Shaping a nanobody against a plasmid stabilization protein

A tryptophan on a helix of the target, a plasmid stabilization protein, is the landmark of this binding site. Leucines and a phenylalanine extend its hydrophobic surface, and charged side chains lie around it.

Target sequence: MEKDRFNEKFVCLSQENLKAEILSIEKHIPLFKNDIKKIKDKNILLRILWVMFEIEDDYTKGAMKKSDLRGIRTYKFYIDTIYYRLAYYAVEDKKDISIVFLSIEKREDIYDKLKIYFSKKKTLLKEIKKYGL

Starting nanobody: EVQLVESGGGLVQAGESLRLSCAASGSISDVKLTGWYRQPPGKQREGVAAIILEEYPEYAESVKGRFAISKANAKNTVYLQMNSLRPEDTAVYYCKVYKDSDRYWGQGTQVTVSS

Modelled complex:
Amino acid sequence: MEKDRFNEKFVCLSQENLKAEILSIEKHIPLFKNDIKKIKDKNILLRILWVMFEIEDDYTKGAMKKSDLRGIRTYKFYIDTIYYRLAYYAVEDKKDISIVFLSIEKREDIYDKLKIYFSKKKTLLKEIKKYGL
Amino acid sequence: EVQLVESGGGLVQAGESLRLSCAASGSISDVKLTGWYRQPPGKQREGVAAIILEEYPEYAESVKGRFAISKANAKNTVYLQMNSLRPEDTAVYYCKVYKDSDRYWGQGTQVTVSS
């Protein structure tokens, strides 16, 4: 038996399951998927998943952005001493709420990151609809 | 279908402890989330502690080191041990279970911490 089998049972399965769960909860753009794939710390992934459940319970928790990012919300939270921002777009239509997750970033410049990502798109909402309802 | 009933709330003095219980009508051993939430007076409901995918518990920063969540799967019961209580912990406390694609909430139990 290979050593990888025992180590994989404790580490790889749990981290991969967390990433898969995060990416299956609600719809997301490719930027978010890439952000999640970069995270190697299981505790960070668990906290992000908890925050996503919180946003599903109440999408108004995140602060609405203005100007060229109007409609995007960001929710700020700590993991230990590190500050994270989760960006998402939420639309309420006749009691139905649709949420598309956009980016997760510990850098203070999530606003600039999103601006760059969307600067090559026709309209922000039209692009987000490709990945949501 | 899971029904949740919280108990153990009450009036206590600052610095004292309380233990909340949440009895579930069905299995909680294979759920996405089992957690405790609270709604302080005039504020939005906020997460307090959660067990996510049967991993180690997560806590809100404001309660770390003071509160402890635990789960007894054989009893279908979730607990919240609350130590060193402060007036700002005053809230209605809710139990939540996220099973399959559905979210289940209890009715809540009042915790009041006087100075």
């Amino acid at each position: 038996m290979e050593k990888d089998r025992f180590n994989e049972k404790f580490v790889c399965l749990s981290q991969e399951n967390l990433k898969a769960e995060i990416l299956s909860i609600e719809k997301h753009i490719p930027l978010f998927k890439n952000d999640i794939k970069k995270i190697k710390d299981k505790n960070i992934l668990l906290r992000i998943l908890w925050v996503m459940f919180e946003i599903e319970d109440d999408y108004t928790k995140g602060a609405m952005k203005k100007s060229d990012l109007r409609g995007i919300r960001t929710y700020k939270f700590y993991i230990d001493t590190i500050y994270y921002r989760l960006a998402y777009y939420a639309v309420e239509d006749k009691k139905d709420i649709s949420i598309v997750f956009l980016s997760i970033e510990k850098r203070e410049d999530i606003y600039d990151k999103l601006k760059i990502y969307f600067s090559k798109k026709k309209t922000l909402l039209k692009e987000i609809k490709k990945y949501g309802l | 279908e899971v029904q949740l009933v919280e108990s153990g709330g009450g009036l206590v003095q600052a610095g004292e402890s309380l233990r909340l219980s949440c009895a579930a009508s069905g299995s909680i051993s294979d759920v996405k989330l089992t957690g405790w939430y609270r709604q302080p007076p005039g504020k939005q409901r906020e997460g307090v502690a959660a067990i996510i995918l049967e991993e180690y518990p997560e806590y809100a920063e404001s309660v770390k080191g003071r509160f402890a969540i635990s789960k007894a799967n054989a009893k279908n019961t979730v607990y919240l041990q609350m130590n060193s209580l402060r007036p700002e912990d005053t809230a209605v406390y809710y139990c939540k279970v996220y099973k399959d694609s559905d979210r289940y909430w209890g009715q809540g139990t009042q915790v009041t911490v006087s100075s």

Nothing here is measured in a laboratory: all structures are predicted, and each effect is judged from the computed interface. Residues are numbered sequentially along each chain, without an antibody numbering scheme.

At the start, target W50 is surrounded by the binder's framework residue Y37 and by A50, I52 and E58 of its second binding loop, CDR2. Binder L33 and Y98 touch target F53, while binder K96 and R103 form salt bridges with target D57. All substitutions are made in the binder.

Round 1. E58I replaces a CDR2 glutamate that lies against target L46 and W50. The variant is predicted to bind better than the start and becomes the running best. I58 keeps both contacts and adds target R47, and binder Y56 gains target L18 and L46, although binder Y37 lets go of target E54. Isoleucine probably suits this patch because it covers nonpolar surface without burying a charge.

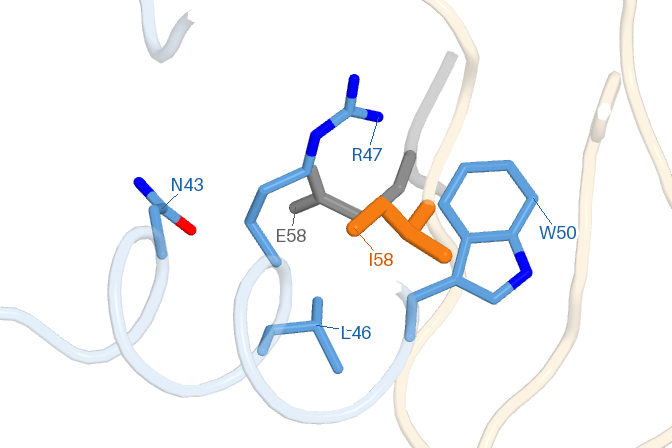
E58I beside target L46, R47 and W50, with the old side chain gray, the new one orange and target residues blue. Each close-up shows one of several predicted models, with close polar atoms joined by dashes; some don't hold up in repeat predictions, and the text doesn't count them.

Round 2. Y56L+Y98D changes two tyrosines: Y56 in CDR2 touches target S14, L18 and L46, and Y98 in CDR3 touches target F53. Predicted binding is worse, so both tyrosines stay. The binder shifts, L56 finds no lasting partner, and D98 only grazes target L124. Lost aromatic packing is a likely cause, though the two substitutions cannot be separated here.

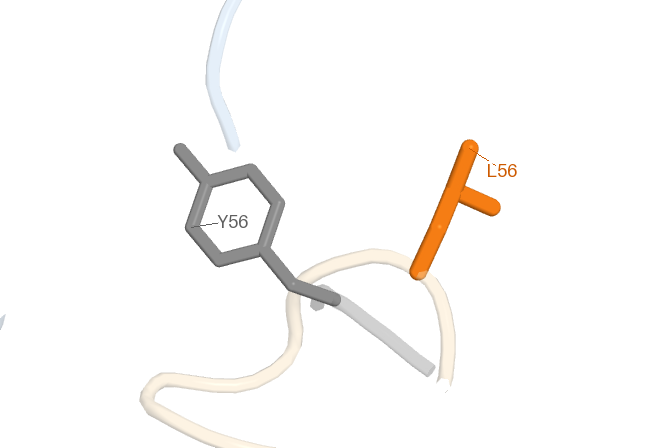
Y56L, with the old binder superimposed on the new pose and no target residue near enough to draw.

Round 3. In I52L+Y98R, the CDR2 isoleucine starts against target L46, L49 and W50, and the CDR3 tyrosine against target F53. This pair is predicted to bind better and is carried forward. L52 keeps the old contacts and also reaches target F53. R98 still lies against target F53 and adds a salt bridge to target E56. Arginine plausibly fits this border, offering a hydrocarbon stem to the ring and a positive tip to the acid, but either substitution could account for the gain.

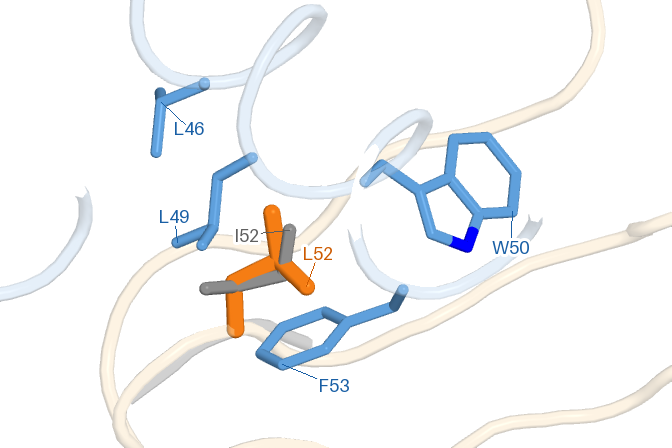
I52L among target L46, L49, W50 and F53.

Round 4. L33W enlarges a CDR1 residue that rests on target F53. The design is predicted to bind far worse than the running best, and leucine is retained. W33 touches both target W50 and F53, but target W50 loses its hydrogen bond to binder Y37 and its contact with binder L52. The bulky ring seems to win its new contact by displacing its neighbors.

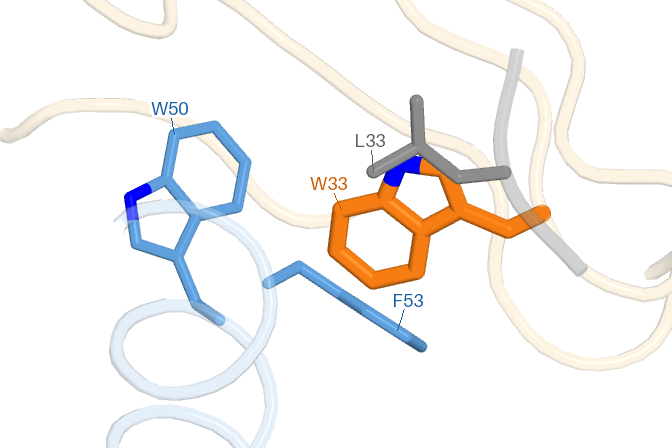
L33W next to target W50 and F53.

Round 5. L53F+R98G alters a CDR2 leucine touching target E21 and L49, along with the arginine that meets target F53 and E56. The prediction is for worse binding, and neither is kept. In a shifted pose, the binder's new phenylalanine touches target L13 and E21, while G98 holds no steady contact. Losing the salt bridge to target E56 may be costly, as may the altered fit at position 53.

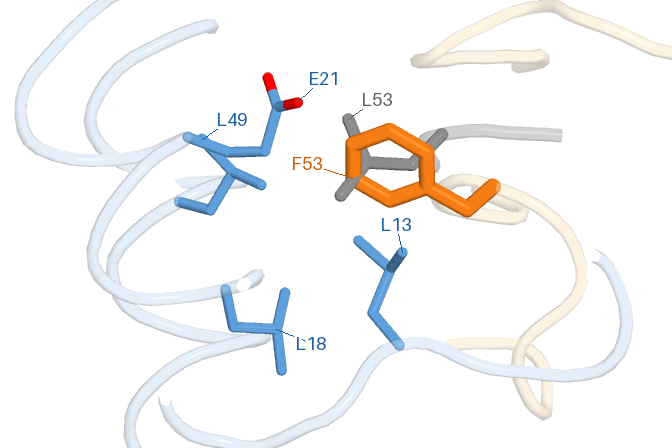
L53F with target L13, L18, E21 and L49.

Round 6. V31I+E55R+S101G changes one residue in each binding loop, none in steady contact with the target in the running best. The result is predicted to bind better, and all three are adopted. R55 lies against target F10 and L13 and hydrogen bonds to the backbone of target V11. Next door, binder Y56 gains target C12 and a hydrogen bond to the backbone of target L13. I31 and G101 still lack partners, so the arginine's hold on this target loop is the likeliest explanation, although it is not tested alone.

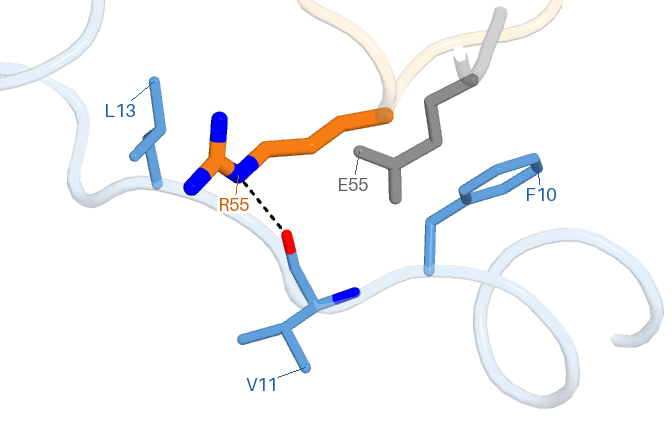
E55R alongside target F10, V11 and L13.

Round 7. L53I swaps the CDR2 leucine on target E21 and L49 for its isomer. Binding is predicted to be far worse, and the running best stands. The variant cannot be placed reliably on the target, so no contacts explain the result. Isoleucine branches closer to the backbone than leucine does, which might disturb a loop sensitive to side-chain shape.

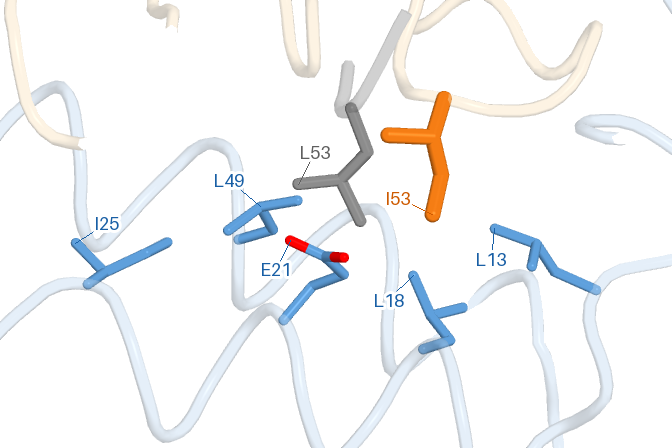
L53I with target L13, L18, E21, I25 and L49.

Round 8. Y56L, now on its own, replaces the tyrosine that touches target C12 and L46 and hydrogen bonds to the backbone of target L13. This variant is predicted to bind far worse and is dropped. No dependable binding arrangement emerges. Leucine has neither the flat ring nor the hydroxyl of tyrosine, which suggests that hydrophobicity alone is insufficient here.

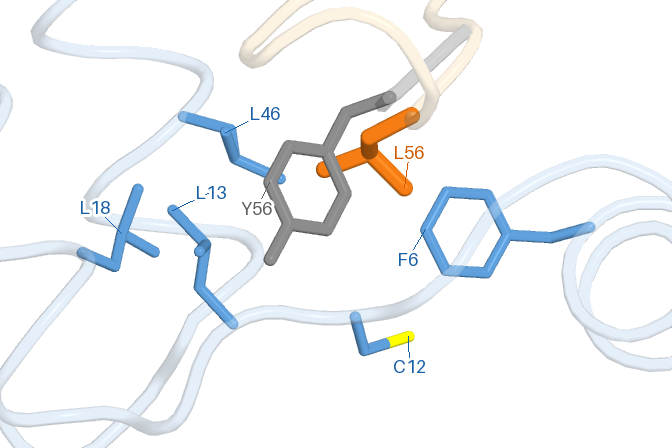
Y56L overlaid on the earlier pose, near target C12, L13, L18 and L46.

Round 9. I58M puts an unbranched, flexible side chain where isoleucine meets target L46, R47 and W50. Far worse binding is predicted, so I58 remains. M58 trades target R47 for target L49 as the binder shifts. Binder L52 loses target L46 and W50, and binder Y37 loses its hydrogen bond to that tryptophan. Isoleucine's compact shape may help keep these central contacts aligned.

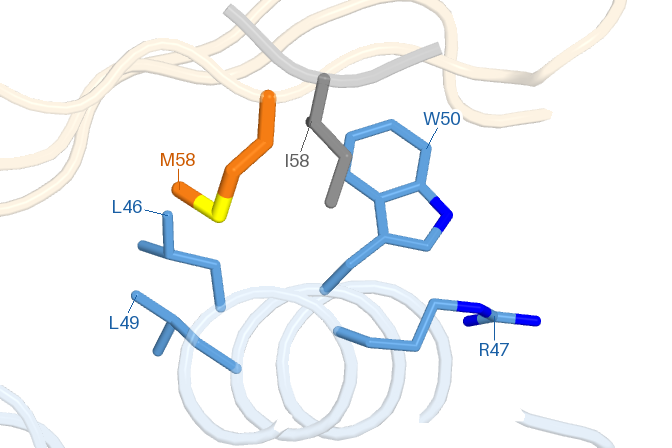
I58M beside target L46, R47, L49 and W50.

Round 10. K32S+L53R+P57D spans CDR1 and CDR2. K32 forms a salt bridge with target E21 and touches target I25, L53 meets target E21 and L49, and P57 rests on target F10. The combination is predicted to bind far worse and is discarded. Its placement is too uncertain to reveal contacts. A lost salt bridge, new charges beside hydrophobic surface and the loss of proline's rigidity are all possible causes.

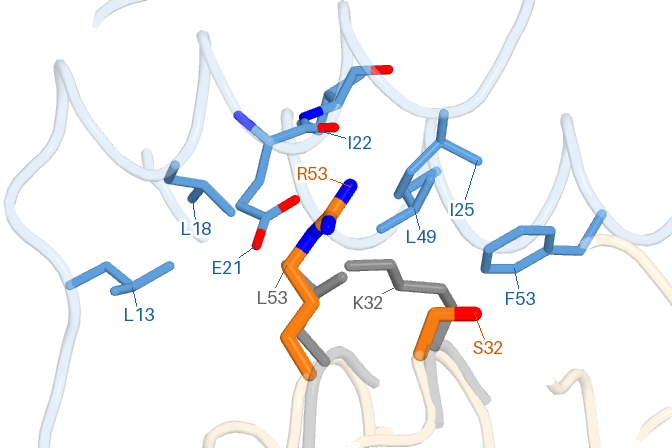
L53R and K32S overlaid on the earlier pose, near target L18, E21, I25 and L49.

Round 11. I58Q+R98Y+D100G replaces the isoleucine on target L46, R47 and W50, the arginine that touches target F53 and now pairs with target E26 and E56, and a CDR3 aspartate with no steady partner. The variant is predicted to bind far worse, leaving the running best unchanged. Q58 retains only target W50, and Y98 only target F53. Reduced hydrophobic packing and the missing salt bridges probably both contribute.

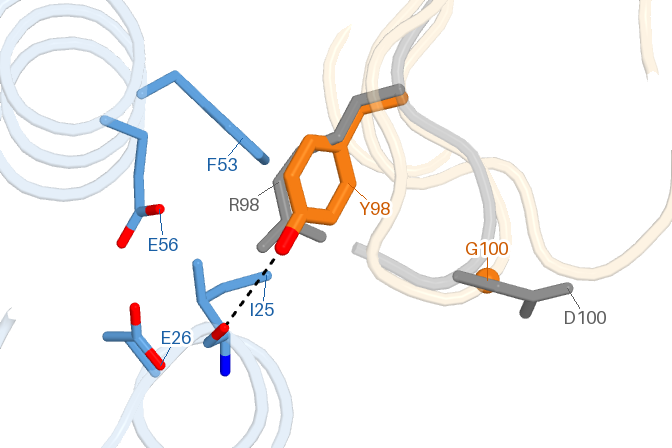
R98Y and D100G with target I25, E26, F53 and E56.

Round 12. L53W+Y56F+Y59K lies within CDR2. L53 touches target E21 and L49, Y56 engages target C12, L13 and L46, and the backbone of Y59 hydrogen bonds to target R47. Predicted binding is far worse, and the set is not kept. W53 adds target L13 and L18, and K59 preserves the backbone bond. F56 touches target F10, L13 and L46, but both it and binder R55 now lack hydrogen bonds to the target loop. The added aromatic surface apparently cannot make up for those bonds.

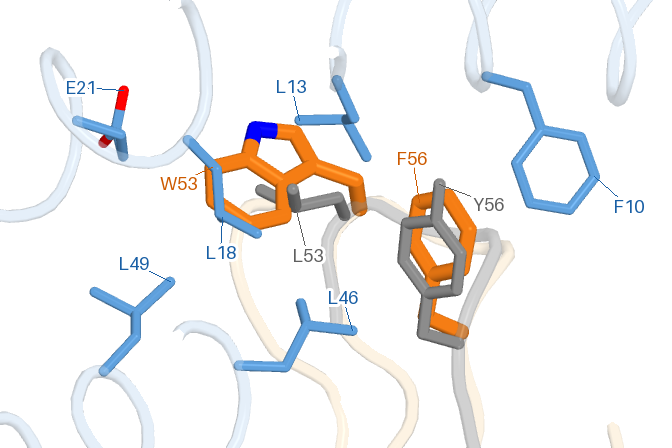
L53W and Y56F near target F10, L13, L18, E21 and L46, with the old binder superimposed on the new pose.

Round 13. R55I+Y56V+I58Y changes the two CDR2 residues bonded to the backbone of target V11 and L13, plus the isoleucine on target L46, R47 and W50. This design is predicted to bind far worse and is set aside. I55 and V56 both touch target F10, but neither makes the old hydrogen bond. Y58 loses target L46, and binder Y37 no longer bonds to target W50. The penalty may arise at both the target's loop and its helix.

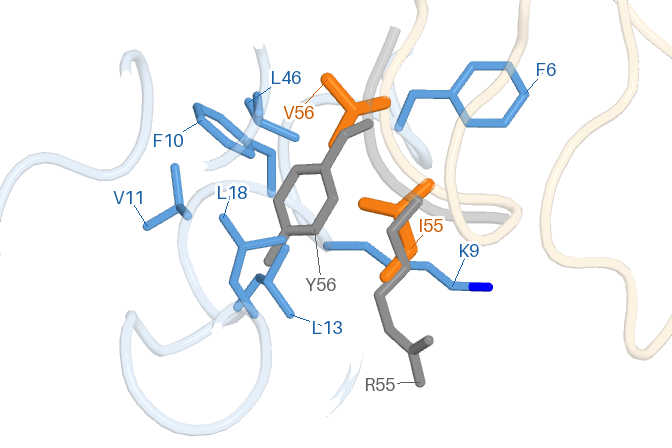
R55I and Y56V with target K9, F10, V11, L13 and L46.

Round 14. L33S+L53V+R55L replaces the CDR1 leucine on target F53, the CDR2 leucine on target E21 and L49, and the arginine on target F10, V11 and L13. The prediction is for far worse binding, and none is adopted. With no trustworthy pose, the cause remains open. Valine does branch near the backbone like the isoleucine of round 7, and the other substitutions remove hydrophobic bulk and a hydrogen bond donor.

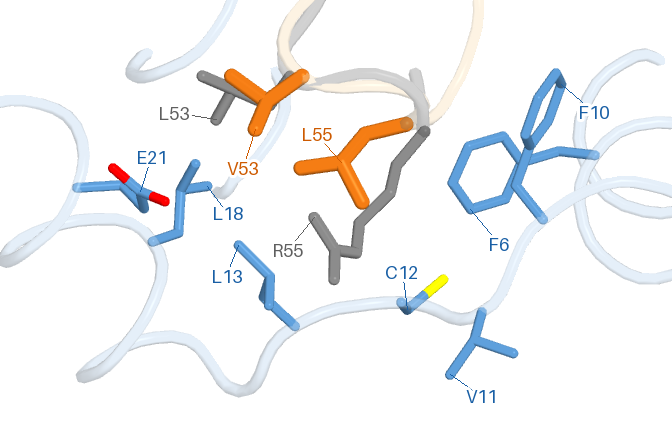
R55L and L53V overlaid on the earlier pose, near target F10, V11, L13 and E21.

Round 15. L53I+I58L+R98N exchanges isomers at two CDR2 positions, one on target E21 and L49 and the other on target L46, R47 and W50, and replaces the arginine paired with target E26 and E56. Binding is predicted to be far worse, so the running best is retained. The complex is too uncertain to interpret. Because L53I alone is already damaging, this round says little about the other two substitutions.

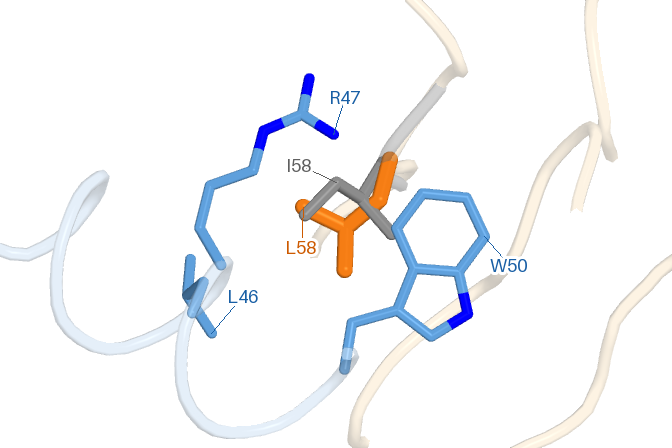
I58L overlaid on the earlier pose, beside target L46, R47 and W50.

Round 16. Y56W+R103N changes the tyrosine on target C12, L13 and L46, and a CDR3 arginine that bonds to the backbone of target E56 and forms a salt bridge with target D57. The pair is predicted to bind far worse and is rejected. W56 lies against target K42 and L46, binder R55 loses its bond to target V11, and N103 only brushes target D57. The hold on both the loop and the acidic patch probably suffers.

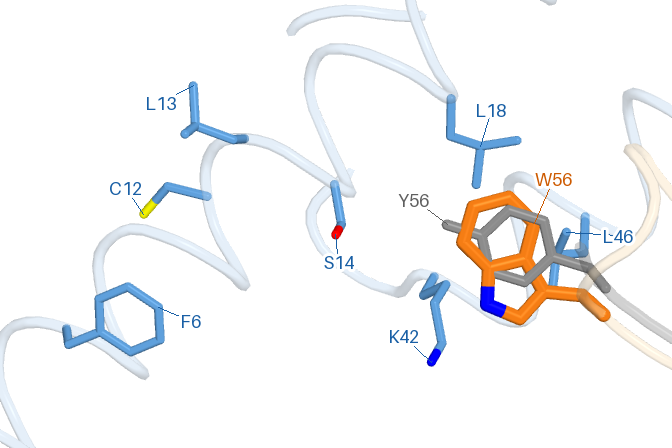
Y56W with target C12, L13, L18, K42 and L46.

The best design overall comes from round 6. It carries V31I+I52L+E55R+E58I+Y98R+S101G and is predicted to bind far better than the start, with a confidently modelled interface.

Final nanobody: EVQLVESGGGLVQAGESLRLSCAASGSISDIKLTGWYRQPPGKQREGVAAILLERYPIYAESVKGRFAISKANAKNTVYLQMNSLRPEDTAVYYCKVRKDGDRYWGQGTQVTVSS

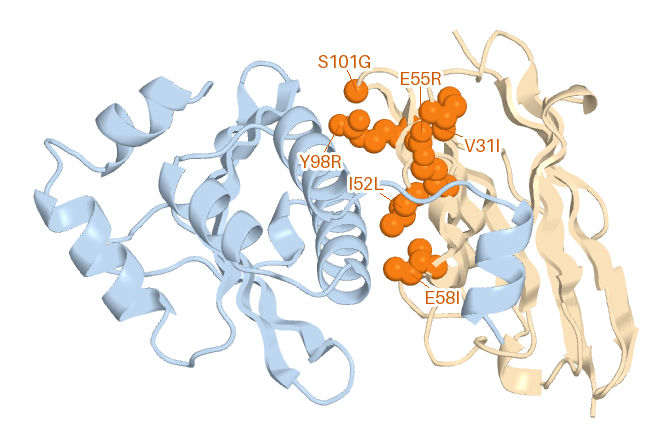
The whole final complex, with the target pale blue, the binder pale orange and side chains that differ from the start as orange spheres.

For this target, the predictions favor a closely fitted hydrophobic center. Binder L33, A50, L52 and I58 cover target L46, W50 and F53, while binder Y37 hydrogen bonds to the tryptophan. Shape matters as well as hydrophobicity: single substitutions favor isoleucine over glutamate or methionine at binder position 58, leucine over isoleucine at 53, and leucine over tryptophan at 33.

Around that center, the predictions favor side chains that combine packing with polar bonds. Binder R55 and Y56 hold the backbone of the target loop from F10 to L13. Positive residues meet the acidic rim, with binder K32 at target E21, binder R98 at target E26 and E56, and binder K96 and R103 at target D57, though support for these charges comes only from modelled contacts and combined substitutions. The changes to avoid are extra bulk at binder position 33, altered branching or large rings at 53, replacement of the tyrosine at 56, and removal of the positive charges facing the target's acids.